Researcher: How does a small protein grip a surface where greasy side chains sit among charges and exposed strand backbone? The target is a CMP/dCMP-type deaminase domain-containing protein from Pirellulaceae.

Target sequence: MKVENAEWRMKFAIQAAEIGIALGQSPFGAAIFSENGDALAIVHNRVKSDIDPSGHAEVIAIRTACAKLGQTSLAGCELVSTCEPCPMCASAIVFSGIRSVVFGASVQDAKRAGFDQLQLPATLIFDECPEMFQLRGGILVNQCVQLFERNS

Starting minibinder, our first baseline: GLNFKLPKIKIKDKKIQKEVIKLVKEEVEEVEVEDIVVLNHDDFIINVEKFKDKLVIQIWFEEEQEVEIDESDEAEPIKQDGKYVGIEIIKN

Predicted starting complex, target first:
């Protein structure tokens, strides 16, 4: 089963976030797919469960995908996140070699729901990278925003 | 350590059921506590997570399947456009 469509890829991240919510975690999910459509990570936020303030879904996804491949580079892969990456996660994405990013809810959407203290758009980090980023926001945004309501 | 009990998964397509059960068993033996592993197959994707004393399994199908899970396990269908495209299971 290969997953190449961005909306389909986002559904994996949304489902991961829903699992995280059911397990008492913050309502954030992420997934990483290889260029050929293989899933490399389908994960949720683990800040609470790991007692790790850096345990955002995007960071957990990068760690998981790198461990699966046995390498530090995810060049050619796409990261999908239910929420726009914060500056920490955006930096981790840059260092991983990922240059294709899809997200649903914006940092403003997360703030409105009472999450995220950093209101910096991911482009502030990605635009410092000399390589061109493919960045798409608003993918399945209504479903991604609904994750915040289910966590309340 | 913790011993995870495998959920009883019944899938209408018996070829898919055999491969799913085999792969789930193998991943449960290899996945460490507080770890998560994804496995790609031609017909499905499996995601296995050990979370504290719970085993969490997602299965996404290339083609829609009928799936039966024990009532003692928490199980929900994964839907796309009104169709069942997978199942998530939380084994207590």
């Amino acid at each position: 089963m290969k997953v190449e469509n961005a909306e389909w890829r986002m559904k994996f991240a949304i489902q991961a976030a829903e699992i995280g919510i059911a397990l008492g975690q913050s309502p954030f999910g992420a997934a990483i797919f290889s260029e050929n459509g293989d899933a490399l990570a389908i994960v949720h936020n683990r800040v609470k469960s790991d007692i790790d303030p850096s345990g955002h879904a995007e960071v957990i996804a990068i760690r998981t995908a790198c461990a699966k491949l046995g390498q530090t580079s995810l060049a050619g892969c796409e990261l999908v996140s239910t929420c726009e990456p914060c500056p920490m996660c955006a930096s981790a994405i840059v260092f991983s070699g990922i240059r294709s990013v899809v997200f649903g809810a914006s940092v403003q959407d997360a703030k409105r729901a009472g999450f995220d203290q950093l209101q910096l758009p991911a482009t502030l980090i990605f635009d410092e990278c000399p390589e061109m980023f493919q960045l798409r926001g608003g993918i399945l945004v209504n479903q991604c925003v609904q994750l915040f309501e289910r966590n309340s | 350590g913790l011993n995870f009990k495998l959920p009883k998964i019944k899938i209408k397509d018996k070829k898919i059921q055999k491969e799913v059960i085999k792969l789930v068993k193998e991943e449960v033996e290899e996945v460490e506590v507080e770890d998560i592993v994804v496995l790609n197959h031609d017909d499905f994707i499996i995601n296995v997570e050990k979370f504290k004393d719970k085993l969490v399994i997602q299965i996404w199908f290339e083609e829609e399947q009928e799936v039966e899970i024990d009532e003692s396990d928490e199980a929900e269908p994964i839907k796309q456009d009104g169709k069942y495209v997978g199942i998530e299971i939380i084994k207590n």

Modeller: The structures are computed, so every binding effect is a prediction too. Each mutant builds on the baseline, which only an improvement replaces.

Researcher: Take Asn40→Asp + Glu49→Phe + Phe51→Leu. Binder Asn40 hydrogen-bonds to target Ala39's backbone, Glu49 engages target His44 and Arg46, and Phe51 rests on target Leu23, Gln25, His44 and Ser49. Which way would binding move?

Modeller: Sharply downward in the prediction. No reliable pose emerges. Losing the salt bridge to Arg46 may contribute, but no mutation is isolated.

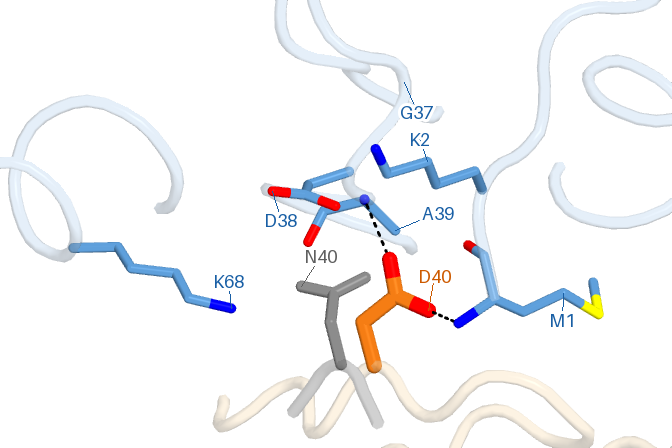
Asn40→Asp near target Asp38 and Ala39, with the old side chain gray, the new orange and target residues blue. The close-ups each come from a single predicted structure, whose polar contacts are dashed; some don't hold up in repeat predictions, and the text doesn't count them.

Researcher: Is Ile45→Lys + Asn47→Thr an improvement or a regression? Ile45 contacts target Met1, Phe12 and Ala39; Asn47 hydrogen-bonds to target Ile42's backbone.

Modeller: A large predicted regression, with no dependable pose. Lysine probably suits that greasy patch poorly, and threonine may miss the backbone.

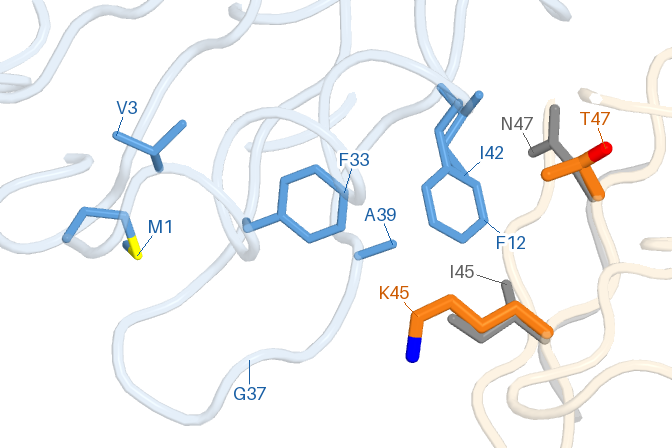
Ile45→Lys + Asn47→Thr near target Met1, Phe12, Ala39 and Ile42.

Researcher: Judge Val38→Thr + Phe44→Trp. Val38 lies against target Ala39, Leu40 and Lys68; Phe44 grazes target Met1. Does binding drop?

Modeller: Yes, predicted binding drops. Thr38 keeps a backbone hydrogen bond to Lys68 but packs only against Ala39, while Trp44 gains nothing. Either could be responsible.

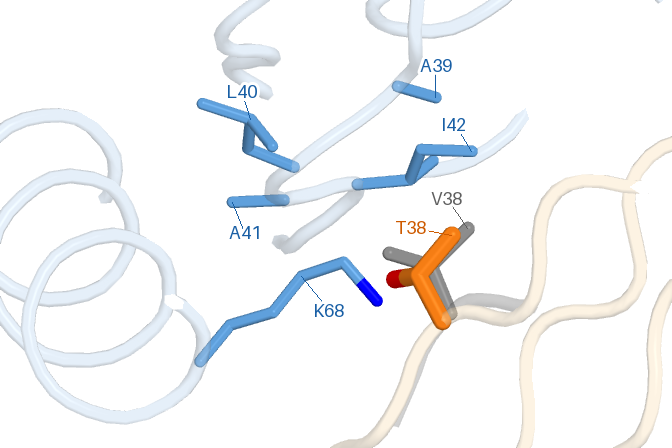
Val38→Thr beside target Ala39, Leu40 and Lys68.

Researcher: Suppose the baseline acquires Val38→Thr + Phe51→Leu, at those same two patches. Where does binding go?

Modeller: Probably nowhere; the prediction stays flat. Leu51 loses target Gln25 but retains Leu23, His44 and Ser49, so a smaller hydrophobe seems adequate. Thr38 appears tolerable here, casting some suspicion on Trp44 earlier.

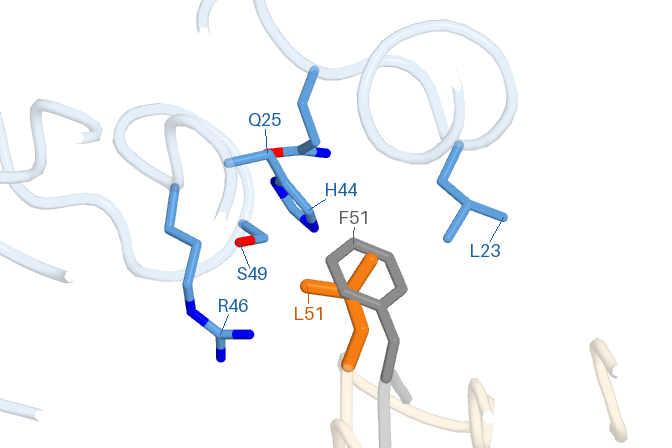
Phe51→Leu among target Leu23, Gln25, His44 and Ser49.

Researcher: Is Asn47→Trp + Glu62→Met better or worse? Asn47 bonds to target Ile42, and Glu62 touches target Met1.

Modeller: Far worse, as modelled. Trp47 keeps the bond and reaches target Ile19, but Met62 loses contact, binder Val38 loses packing, and binder His41's backbone bond to Met1 disappears. The bulky ring may pry the neighboring strand away.

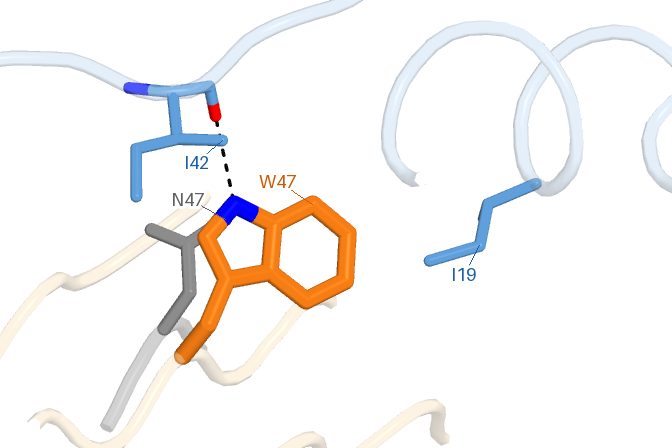
Asn47→Trp near target Ile19 and Ile42.

Researcher: Consider Lys10→Thr + Glu27→Lys + Trp60→Phe. Only Trp60 has steady contacts, with target Met1, Trp8, Phe12 and Gln15. Does binding fall?

Modeller: No, it is predicted to climb, and this becomes the baseline. Phe60 keeps just Phe12 and Gln15, while the other two remain off the interface. The smaller ring may fit more comfortably, though the credit is shared.

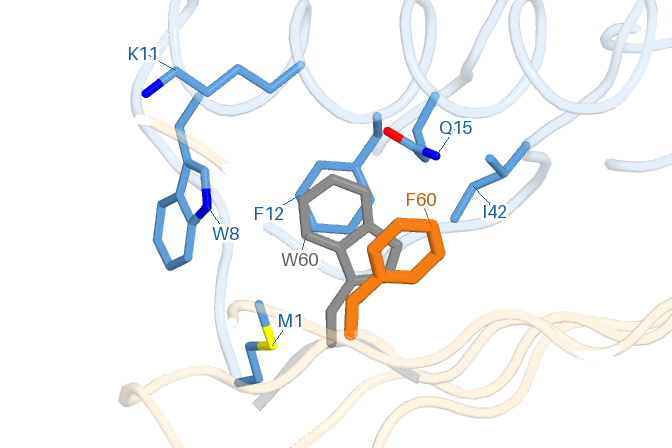
Trp60→Phe near target Met1, Trp8, Phe12 and Gln15.

Researcher: Which direction with Asn40→Trp + His41→Tyr + Gln58→Ser? Asn40 contacts target Asp38 and Ala39, His41 bonds to target Met1, and Gln58 leans on target Ile19.

Modeller: Steeply downward, by the prediction. Trp40 moves to target Leu40 and Lys68, Tyr41 keeps the backbone bond, and Ser58 scarcely reaches Ile19. Binder Ile36 loses target Val43 and Thr64, suggesting that bulk displaces its strand.

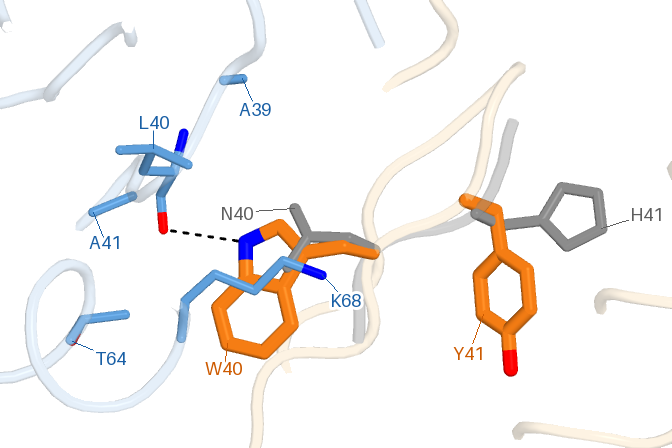
Asn40→Trp + His41→Tyr near target Ala39, Leu40 and Lys68, with the old binder laid onto the new pose.

Researcher: Is Val38→Gln + Phe60→Met a gain or a loss? Val38 sits on target Ala39, Leu40 and Lys68, and Phe60 on target Phe12 and Gln15.

Modeller: A large predicted loss, without a trustworthy pose. Glutamine lacks the strand-favoring branch that valine and threonine share, and methionine lacks a ring; either might matter.

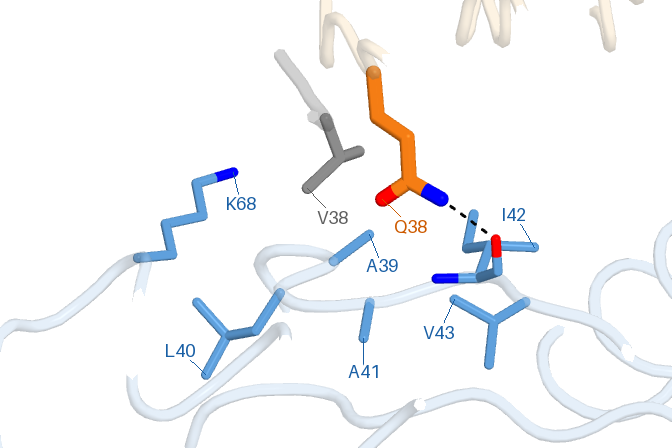
Val38→Gln near target Ala39, Leu40, Ile42 and Lys68.

Researcher: Does binding drop with Glu49→Ser + Lys54→Leu + Glu62→His? Glu49 holds target His44 and Arg46, Lys54 brushes target Leu23, and Glu62 touches target Met1.

Modeller: Yes, the predicted drop is large, and the pose shifts. His62 finds target Val3 and Trp8, Leu54 has no steady partner, and Ser49 only skims target Ile19. Losing Glu49's polar grip may let the binder slide.

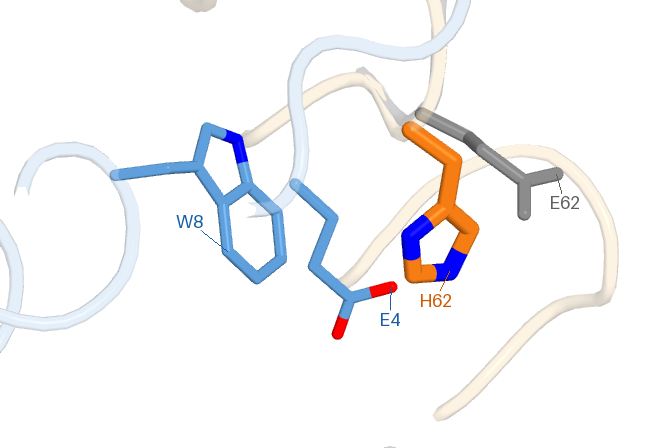
Glu62→His near target Glu4 and Trp8, with the old binder laid onto the new pose.

Researcher: Where would Ile36→Glu + Ile45→Thr + Gln58→Glu take binding? Ile36 covers target Val43 and Thr64, Ile45 the patch around target Phe12, and Gln58 target Ile19.

Modeller: Far downward in the model, with no credible pose. All three put more polar groups against largely nonpolar surface, where shedding water is probably costly.

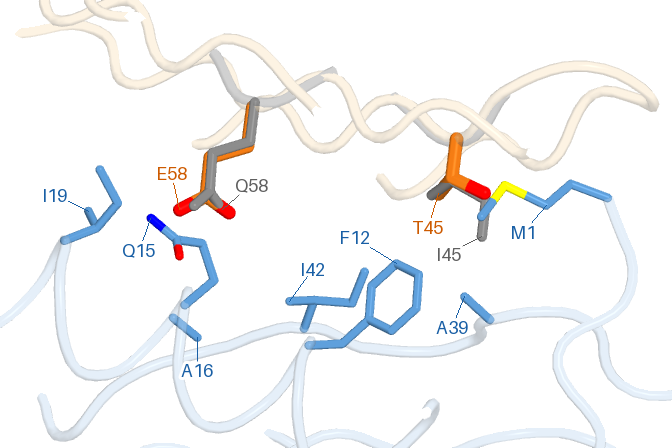
Ile45→Thr + Gln58→Glu near target Phe12, Ile19 and Ala39, with the mutant laid onto the earlier pose.

Researcher: Is Ala75→Lys + Glu76→Tyr an improvement or a regression? Neither loop residue steadily touches the target.

Modeller: A predicted improvement, and the new baseline. Neither replacement makes steady contact, so any effect seems indirect. Binder Glu34 gains a salt bridge to target Arg46, albeit near target Asp50's like charge, and binder Val38 reaches target Ile42, while some other contacts lapse.

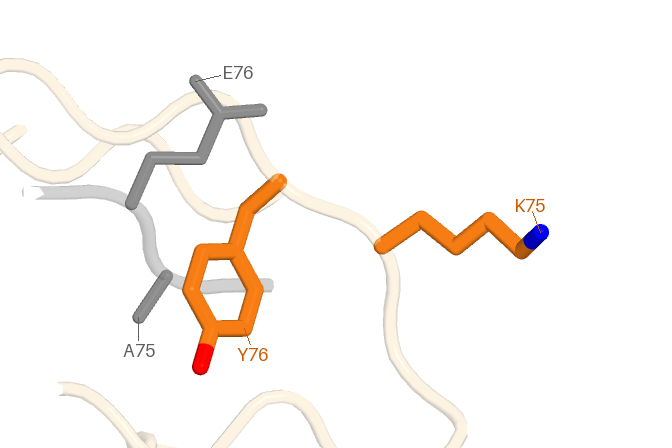
Ala75→Lys + Glu76→Tyr, with the old binder laid onto the new pose and no target residue close enough to draw.

Researcher: Judge Glu34→Ala + Gln80→Ile + Glu88→Ile. Glu34 has that salt bridge, Gln80 has no steady partner, and Glu88 grazes target Ala22 and Leu23. Does binding weaken?

Modeller: Yes, predicted binding weakens. Ile80 meets target Trp8 and Lys11, and Ile88 target Gln15 and Ile19, but the bridge goes, as does packing by binder Val38 and Asn47 on target Ile42. The added grease apparently fails to compensate.

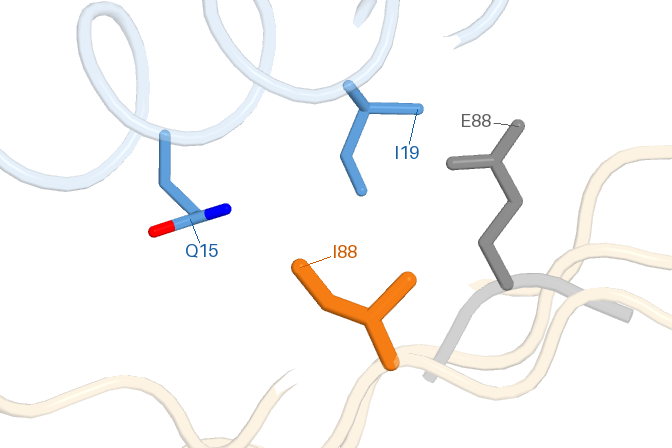
Glu88→Ile near target Gln15 and Ile19, with the old binder laid onto the new pose.

Researcher: What direction for Gln17→Glu + Gly86→Ala + Asn92→Gln, all without steady target contacts?

Modeller: Likely none; predicted binding stays level. Ala86 just brushes target Ile19. Binder Glu34's bridge disappears here too, suggesting that it is dispensable.

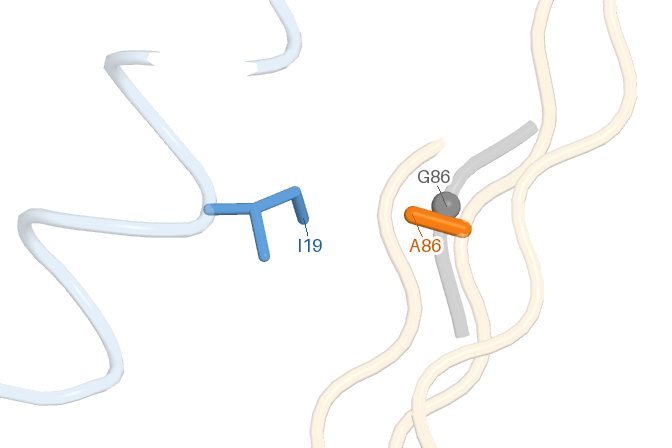
Gly86→Ala near target Ile19.

Researcher: Is Lys8→Glu + Glu71→Asp better or worse? Both are loop residues off the interface.

Modeller: Worse, as predicted. Neither gains contact, but binder Phe60 loses target Ile42 and binder Lys79 loses its salt bridge to target Glu18. The added negative charge might matter, though the link is unclear.

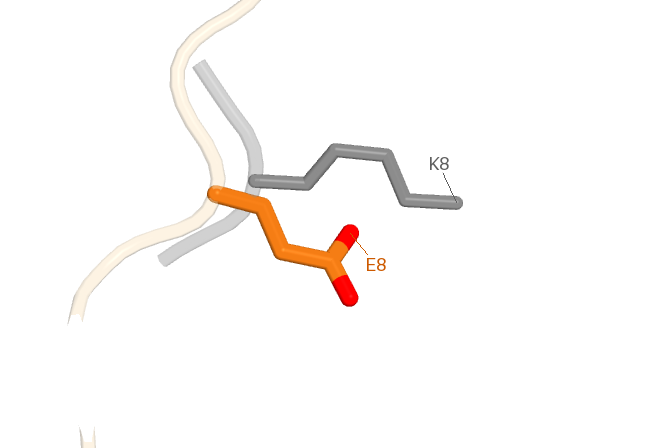
Lys8→Glu, with no target residue close enough to draw.

Researcher: Does binding drop with Glu71→Asp + Ile90→Lys? Ile90 also lacks steady target contact.

Modeller: Yes, the prediction drops steeply. Both stay off the target, and the modest contact changes elsewhere explain little. Lysine might unsettle the binder's own sheet, but Asp71 is not cleared.

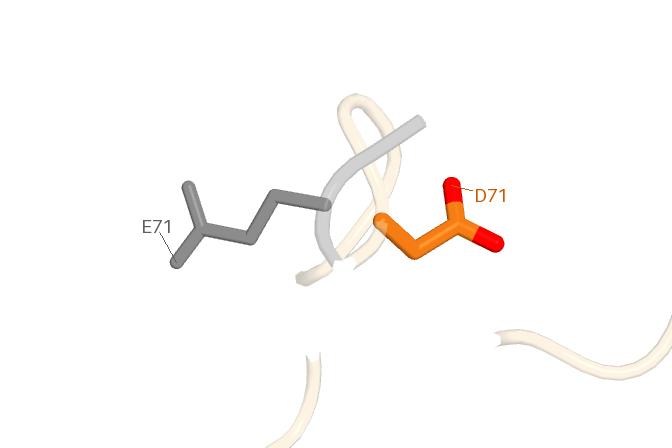
Glu71→Asp, with the old binder laid onto the new pose and no target residue close enough to draw.

Researcher: And which way with His41→Asp + Tyr84→Ala? His41 bonds backbone to backbone with target Met1, and Tyr84 rests on target Gln15.

Modeller: Downward, the model suggests. Asp41 preserves the bond, but Ala84 hardly reaches Gln15. Either the lost ring or the new charge could be responsible.

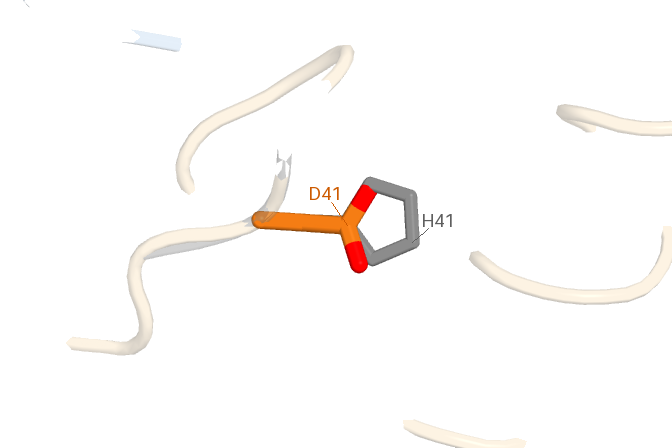
His41→Asp, with no target residue close enough to draw.

Researcher: Which design comes out best?

Modeller: The one carrying Lys10→Thr + Glu27→Lys + Trp60→Phe + Ala75→Lys + Glu76→Tyr. Its modelled interface is confident, and it is predicted to bind better than the start.

Final sequence: GLNFKLPKITIKDKKIQKEVIKLVKEKVEEVEVEDIVVLNHDDFIINVEKFKDKLVIQIFFEEEQEVEIDESDEKYPIKQDGKYVGIEIIKN

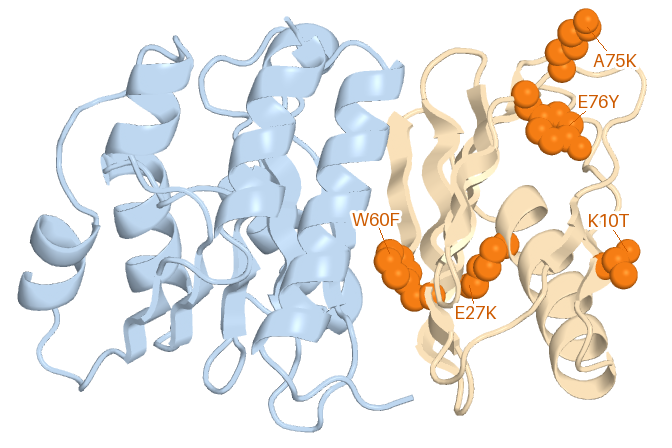
The final complex, with the target pale blue, the binder pale orange and side chains changed from the start as orange spheres.

Researcher: What does this target want from a binder?

Modeller: The predictions favor a sheet with compact, branched residues at binder positions 36, 38 and 45, covering target Val43, Leu40 and Phe12 respectively. They favor a hydrophobe at 51 against target Leu23 and His44, with phenylalanine or leucine serving, and an aromatic ring at 60 against target Phe12. Keep binder Gln58 on target Ile19 and Tyr84 on target Gln15.

The favored polar anchors are binder Asn40 and Asn47, bonding to the target backbone at Ala39 and Ile42, and binder Glu49, engaging target His44 and Arg46. Since mutations came in groups, these assignments are tentative. The predictions argue against tryptophan at binder 40 or 47, polar replacements at 36 or 45, and trading established contacts for peripheral grease.